Notes on a minibinder for a START domain protein

The target is a START domain-containing protein from Flavobacteriaceae.

Target sequence: MKLVLITLIVINSFLQSNWELKKEKDGIKVYLTKSDDSKIKTFKVETFVKAKPREIADAVVDLENNYKWFVNVEKAELLEQLGTDEFVFKQVIQVPFPFKDREVIEYCVVKELPNGVVRIDLKEDSTFIPVSDDYVRMPISRGYWILTPSGDGTDIEYSFLADPGGNIPAWLANQFIVSNPFKTIKGLREYLKN

Starting binder sequence: SKEEKRELIAEAMRLAREIIANIDRPGGAKEPMEEFLALMDKLMDDDFDFDDDDIDDDDFDLLDEFIGLQIKLNVRIQEALRAQ

Every structure and every effect on binding described here is a computed prediction, not a measurement.

Mutant 1. Phe50→Asp + Gln70→Arg. In the starting binder, the first parent, loop residue Phe50 rests against target Trp171. Gln70, in helix 3, lies against target Pro96 and hydrogen-bonds to the backbone of Phe97. Predicted binding is greatly reduced, and the parent is kept. The mutant has no reliable placement on the target. Putting a charge where an aromatic ring met tryptophan is plausibly costly, but either edit could be responsible.

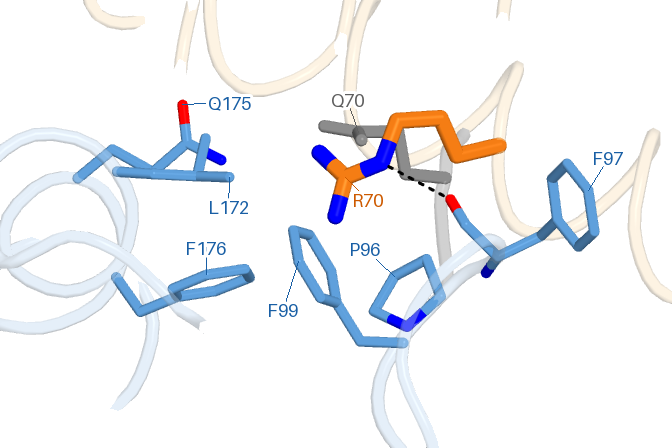
Gln70→Arg near target Pro96, Phe97 and Phe99, with the old side chain in gray, the new one in orange and target residues in blue. The close-ups each come from a single predicted structure, whose polar contacts are dashed; some don't hold up in repeat predictions, and the text doesn't count them.

Mutant 2. Leu63→Ala. This leucine in binder helix 3 leans on target Gln175. The mutant ranks far lower and is dropped. Its bound position is uncertain, suggesting that the helix needs more bulk here than alanine's methyl group to seat against the target helix.

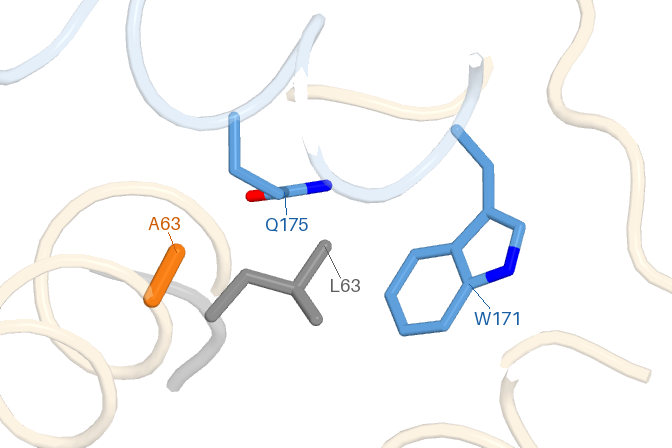
Leu63→Ala beside target Trp171 and Gln175.

Mutant 3. Asp61→Glu. Asp61, also in binder helix 3, has no consistent partner on the target. Predicted binding is essentially unchanged, so Asp61 stays. The longer glutamate just grazes target Lys23, while binder Asn74 stops packing against target Pro96. Keeping the same charge at a peripheral position probably changes little.

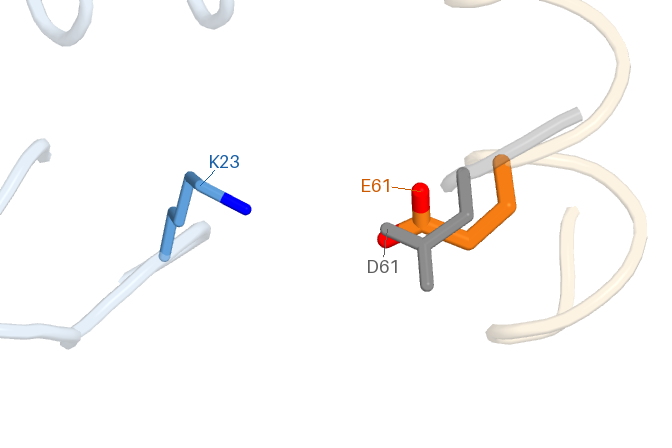
Asp61→Glu with target Lys23.

Mutant 4. Ile71→Ser. From binder helix 3, Ile71 nestles among target Asn72, Val95, Pro96 and Phe176. Computed binding goes down sharply, and the isoleucine is retained. No dependable complex emerges. A small polar serine likely leaves this largely nonpolar patch, between a target loop and helix, poorly covered.

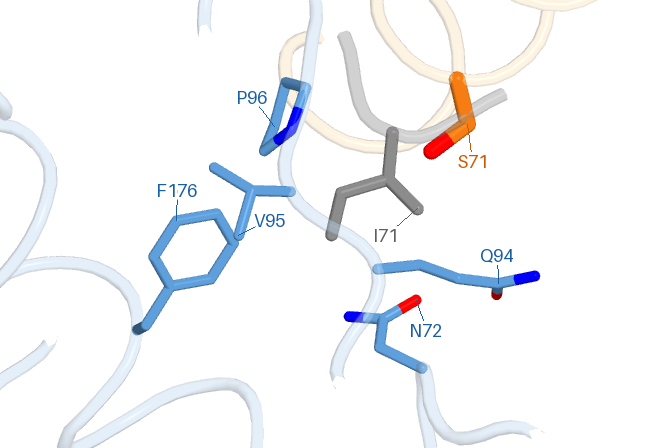
Ile71→Ser among target Asn72, Val95, Pro96 and Phe176.

Mutant 5. Leu37→Val + Leu43→Ala. Both sit in binder helix 2, where Leu37 touches target Phe97 and Pro98, and Leu43 hydrogen-bonds through its backbone to target Trp171. The pair is predicted to destabilize the complex severely and is discarded. The docking is too uncertain to read new contacts. Both edits remove nonpolar bulk, and valine suits helices less well than leucine, so packing at the interface or within the binder may suffer.

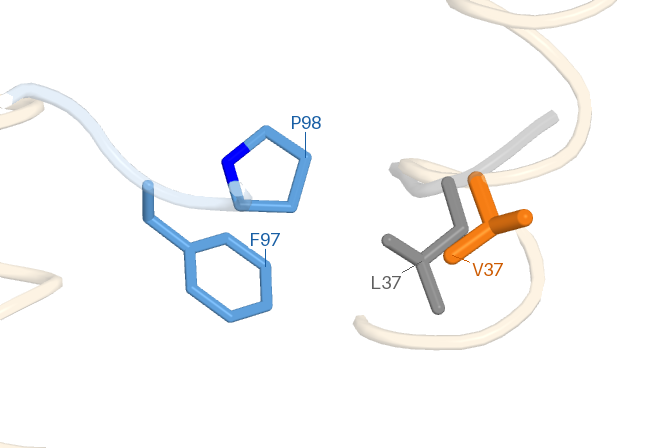
Leu37→Val by target Phe97 and Pro98, with the mutant overlaid on the parent's pose.

Mutant 6. Leu43→Tyr + Phe60→Thr. Binder Leu43 makes the backbone bond to target Trp171, and Phe60, in helix 3, spans target Lys23, Gln175 and Val178. This mutant ranks far below the parent, which stands. It finds no convincing position on the target. Threonine may cover too little surface, or tyrosine may crowd its neighbors, and the two effects cannot be separated.

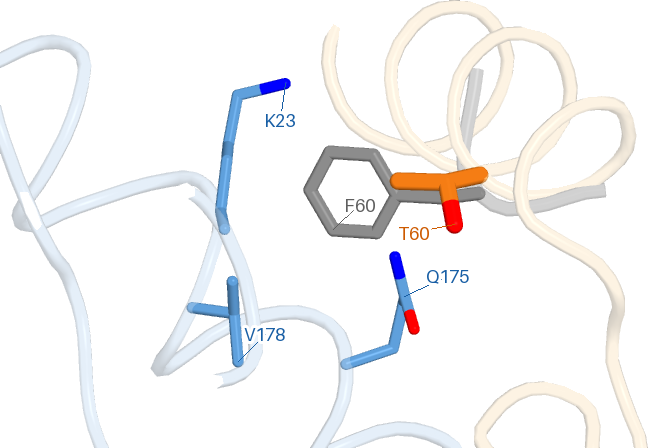
Phe60→Thr near target Lys23, Gln175 and Val178.

Mutant 7. Phe36→Tyr. The ring of Phe36, in binder helix 2, meets that of target Phe97. Computed binding holds about level, and the edit is not adopted. Tyrosine keeps the packing and adds a hydrogen bond to the Phe97 backbone. That bond may only repay the cost of taking the hydroxyl out of water.

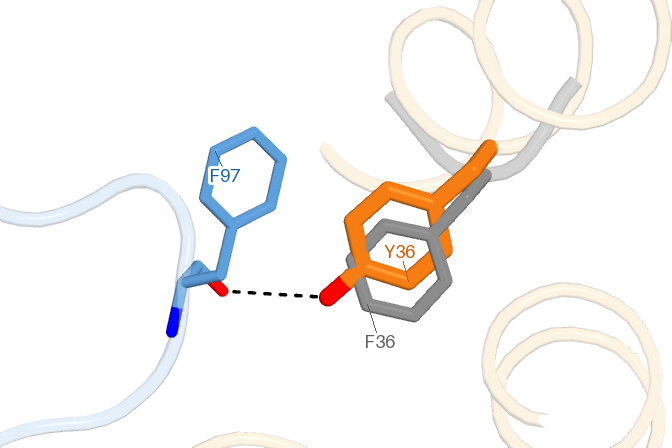
Phe36→Tyr next to target Phe97.

Mutant 8. Gln78→Lys. Gln78 lies late in binder helix 3 and makes no lasting contact with the target. Predicted binding is improved, and this mutant becomes the parent. Lys78 forms salt bridges with target Glu74 and Asp101. The likely benefit is a long, positive side chain reaching acidic loop residues that the neutral glutamine did not engage.

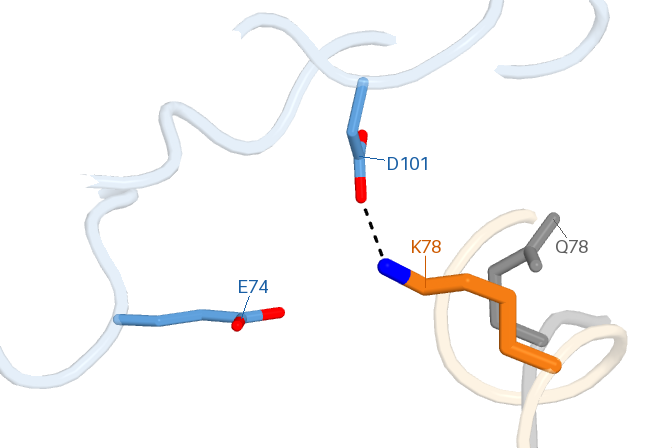
Gln78→Lys with target Glu74 and Asp101.

Mutant 9. Phe36→Leu + Phe48→Ala. Binder Phe36 contacts target Phe97, and Phe48, in the binder's loop, lies against target Trp171. The mutant ranks higher, so both edits join Lys78 in the parent. Leu36 still touches Phe97, whereas Ala48 has no steady contact and binder Leu43 loses its backbone bond to Trp171. Binder Gln70 now packs against Phe97, and Asn74 gains a hydrogen bond to the backbone of target Pro96. A closer fit around this target loop may outweigh the losses, though neither edit can be credited alone.

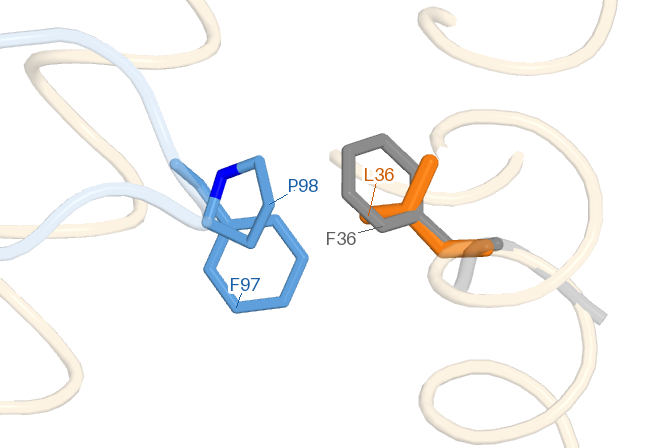
Phe36→Leu beside target Phe97 and Pro98.

Mutant 10. Asn74→Arg. Asn74, in binder helix 3, hydrogen-bonds to the target backbone at Val95, Pro96 and Phe99, and touches Phe97. Computed binding goes down, and Asn74 is kept. Arginine retains the Phe97 contact but bonds to the backbone at Pro98 and Phe99, while binder Leu63 picks up target Trp171. The short amide probably matches the loop's backbone geometry better than a long, charged side chain does.

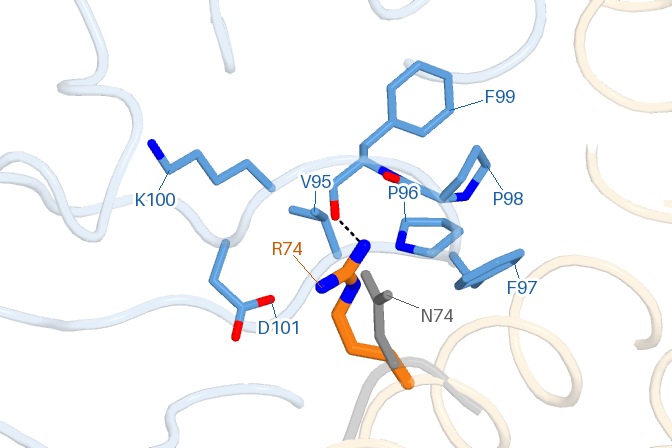
Asn74→Arg along the target loop from Val95 to Asp101.

Mutant 11. Gln70→Arg. In the current parent, binder Gln70 sits against target Pro96 and Phe97 and pairs backbone to backbone with Phe97. Made alone, the edit is predicted to destabilize the complex, and it is set aside. Arginine preserves those contacts and adds a hydrogen bond to the Phe97 backbone, but binder Asn74 loses its bond to Pro96. The larger, charged group may disturb the fit at this nonpolar loop, which could also have contributed in mutant 1.

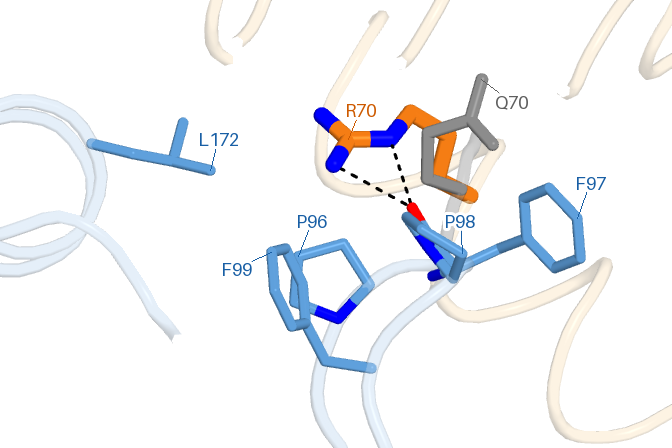
Gln70→Arg with target Pro96, Phe97, Pro98, Phe99 and Leu172.

Mutant 12. Phe50→Met + Phe60→Arg. Binder Phe50 touches target Trp171, and Phe60 covers target Gln175 and Val178. The ranking hardly moves, leaving the parent in place. Met50 settles against target Ala170, and Arg60 only brushes Gln175. Binder Leu43 regains its backbone bond to Trp171, Asp51 forms a salt bridge with target Lys22, and Asp64 hydrogen-bonds to Gln175, while Ile67 loses target Phe176. The new polar contacts may offset the lost packing.

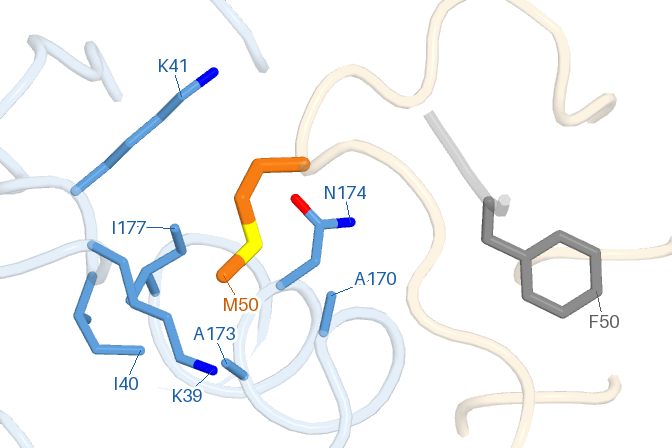
Phe50→Met near target Lys41, Ala170 and Asn174, with the parent overlaid on the mutant's pose.

Mutant 13. Ile71→His + Asn74→His. Binder Ile71 contacts target Asn72, Val95 and Pro96, while Asn74 bonds to the target backbone at Val95, Pro96 and Phe99. Predicted binding is reduced, and neither edit is kept. His71 has the same neighbors as before. His74 packs against Pro96 and Phe97 but bonds only to Val95. Elsewhere, binder Lys78 loses target Glu74, Gln70 trades packing on Phe97 for another bond to its backbone, and Ile9 and Leu63 reach target Trp171. Sparser bonding from position 74 and added polarity at 71 are both possible causes.

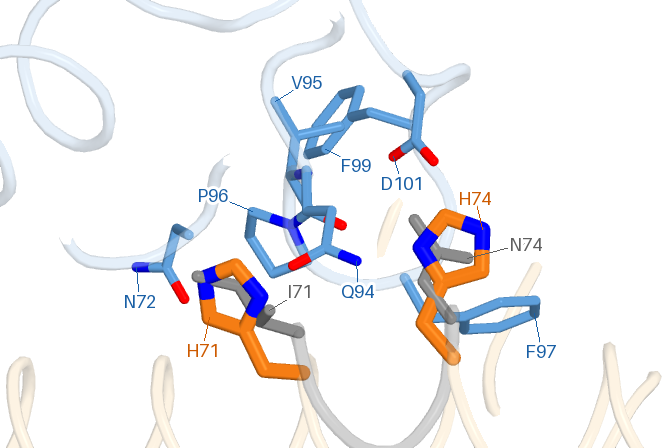
Ile71→His + Asn74→His around target Asn72, Val95, Pro96, Phe97 and Phe99.

Mutant 14. Leu36→Tyr + Phe50→Tyr. Binder Leu36 rests on target Phe97, and Phe50 on target Trp171. Computed binding falls steeply, so the parent remains. Tyr36 touches Phe97 and bonds to its backbone, but Tyr50 has no stable target contact. The contacts gained by binder Gln70 and Asn74 in mutant 9 disappear. Restoring a ring at 36 may undo that closer fit just as the binder loses its packing on Trp171, though each edit's share is unknown.

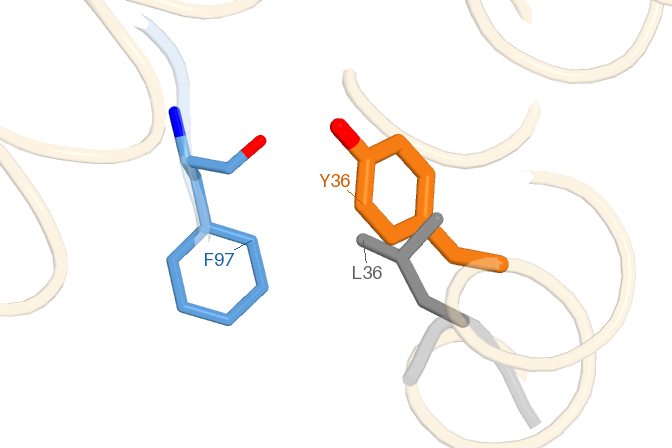
Leu36→Tyr next to target Phe97.

Mutant 15. Leu37→Met + Ile55→Leu. Binder Leu37 lies against target Phe97 and Pro98, while loop residue Ile55 skims target Gln175. Predicted binding is about the same, and the parent carries on. Both new side chains reproduce the old contacts, as might be expected of nonpolar replacements of similar size.

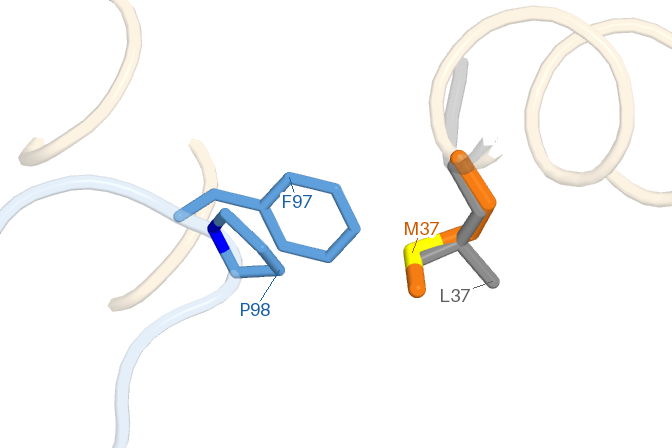
Leu37→Met by target Phe97 and Pro98.

Mutant 16. Met40→Phe + Asp52→Phe. Met40, in binder helix 2, touches target Pro98. Loop residue Asp52 forms salt bridges with target Lys22 and Lys41, and its backbone bonds to Lys22. The mutant ranks alongside the parent and is not taken forward. Phe40 reaches target Phe97 as well as Pro98. Phe52 keeps the backbone bond but exchanges the salt bridges for packing against target Asn174 and Gln175, and the backbone of binder Asp45 bonds to target Trp171. Added packing seems to balance the lost charge pairing.

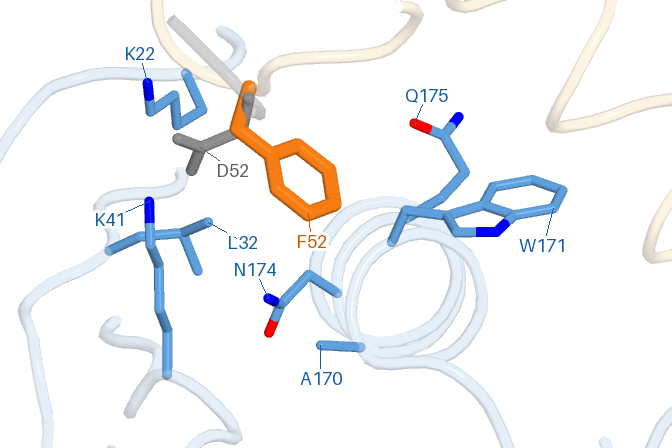
Asp52→Phe among target Lys22, Lys41, Asn174 and Gln175.

The best design overall is mutant 9, which carries Phe36→Leu + Phe48→Ala + Gln78→Lys. It ranks far higher than the starting binder, and its interface is predicted with confidence.

Final binder sequence: SKEEKRELIAEAMRLAREIIANIDRPGGAKEPMEELLALMDKLMDDDADFDDDDIDDDDFDLLDEFIGLQIKLNVRIKEALRAQ

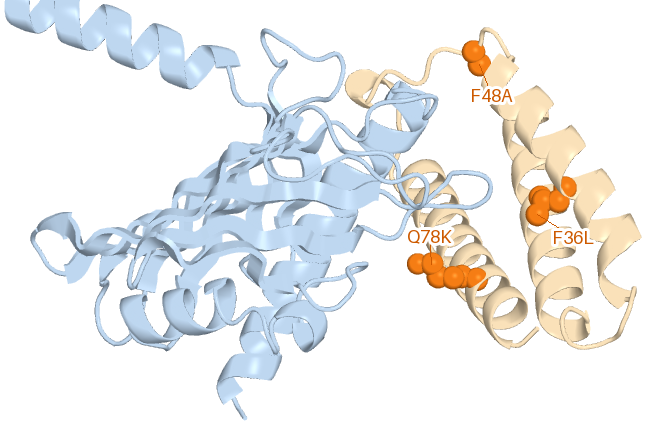
The whole final complex, with the target in pale blue, the binder in pale orange and the side chains that differ from the start as orange spheres.

The predictions favor a binder that wraps the target loop from Val95 to Phe99. Binder Met33, Leu36, Leu37, Met40, Leu73 and Ile77 supply a nonpolar lining for target Phe97 and Pro98, and Met44 meets target Phe99 and Pro169. Methionine at 37 and phenylalanine at 40 are tolerated in the combinations tried. Along binder helix 3, the preferences are neutral amides at 70 and 74, with Asn74 bonding to the loop's backbone, and bulky aliphatic side chains at 63 and 71.

Around this center, the favored design pairs opposite charges: binder Lys78 with target Glu74 and Asp101, binder Asp64 with target Lys183, and binder Asp52 with target Lys22 and Lys41. Of these, only Lys78 has a predicted benefit shown in isolation, and Asp52 can be replaced as part of a paired edit. Binder Phe50 and Phe60 cover the target helix at Trp171, Gln175 and Val178, although methionine and arginine together do about as well. The ring at binder position 48 is dispensable alongside Leu36.

The predictions argue against alanine at binder position 63, serine at 71, and arginine at 70 or 74. Aspartate or tyrosine at 50, valine at 37, alanine or tyrosine at 43, threonine at 60, and histidine at 71 or 74 also warrant caution, though each was seen only in a paired edit. Tyrosine at 36 brings no predicted gain despite its extra hydrogen bond, so a new contact is best judged together with what it displaces.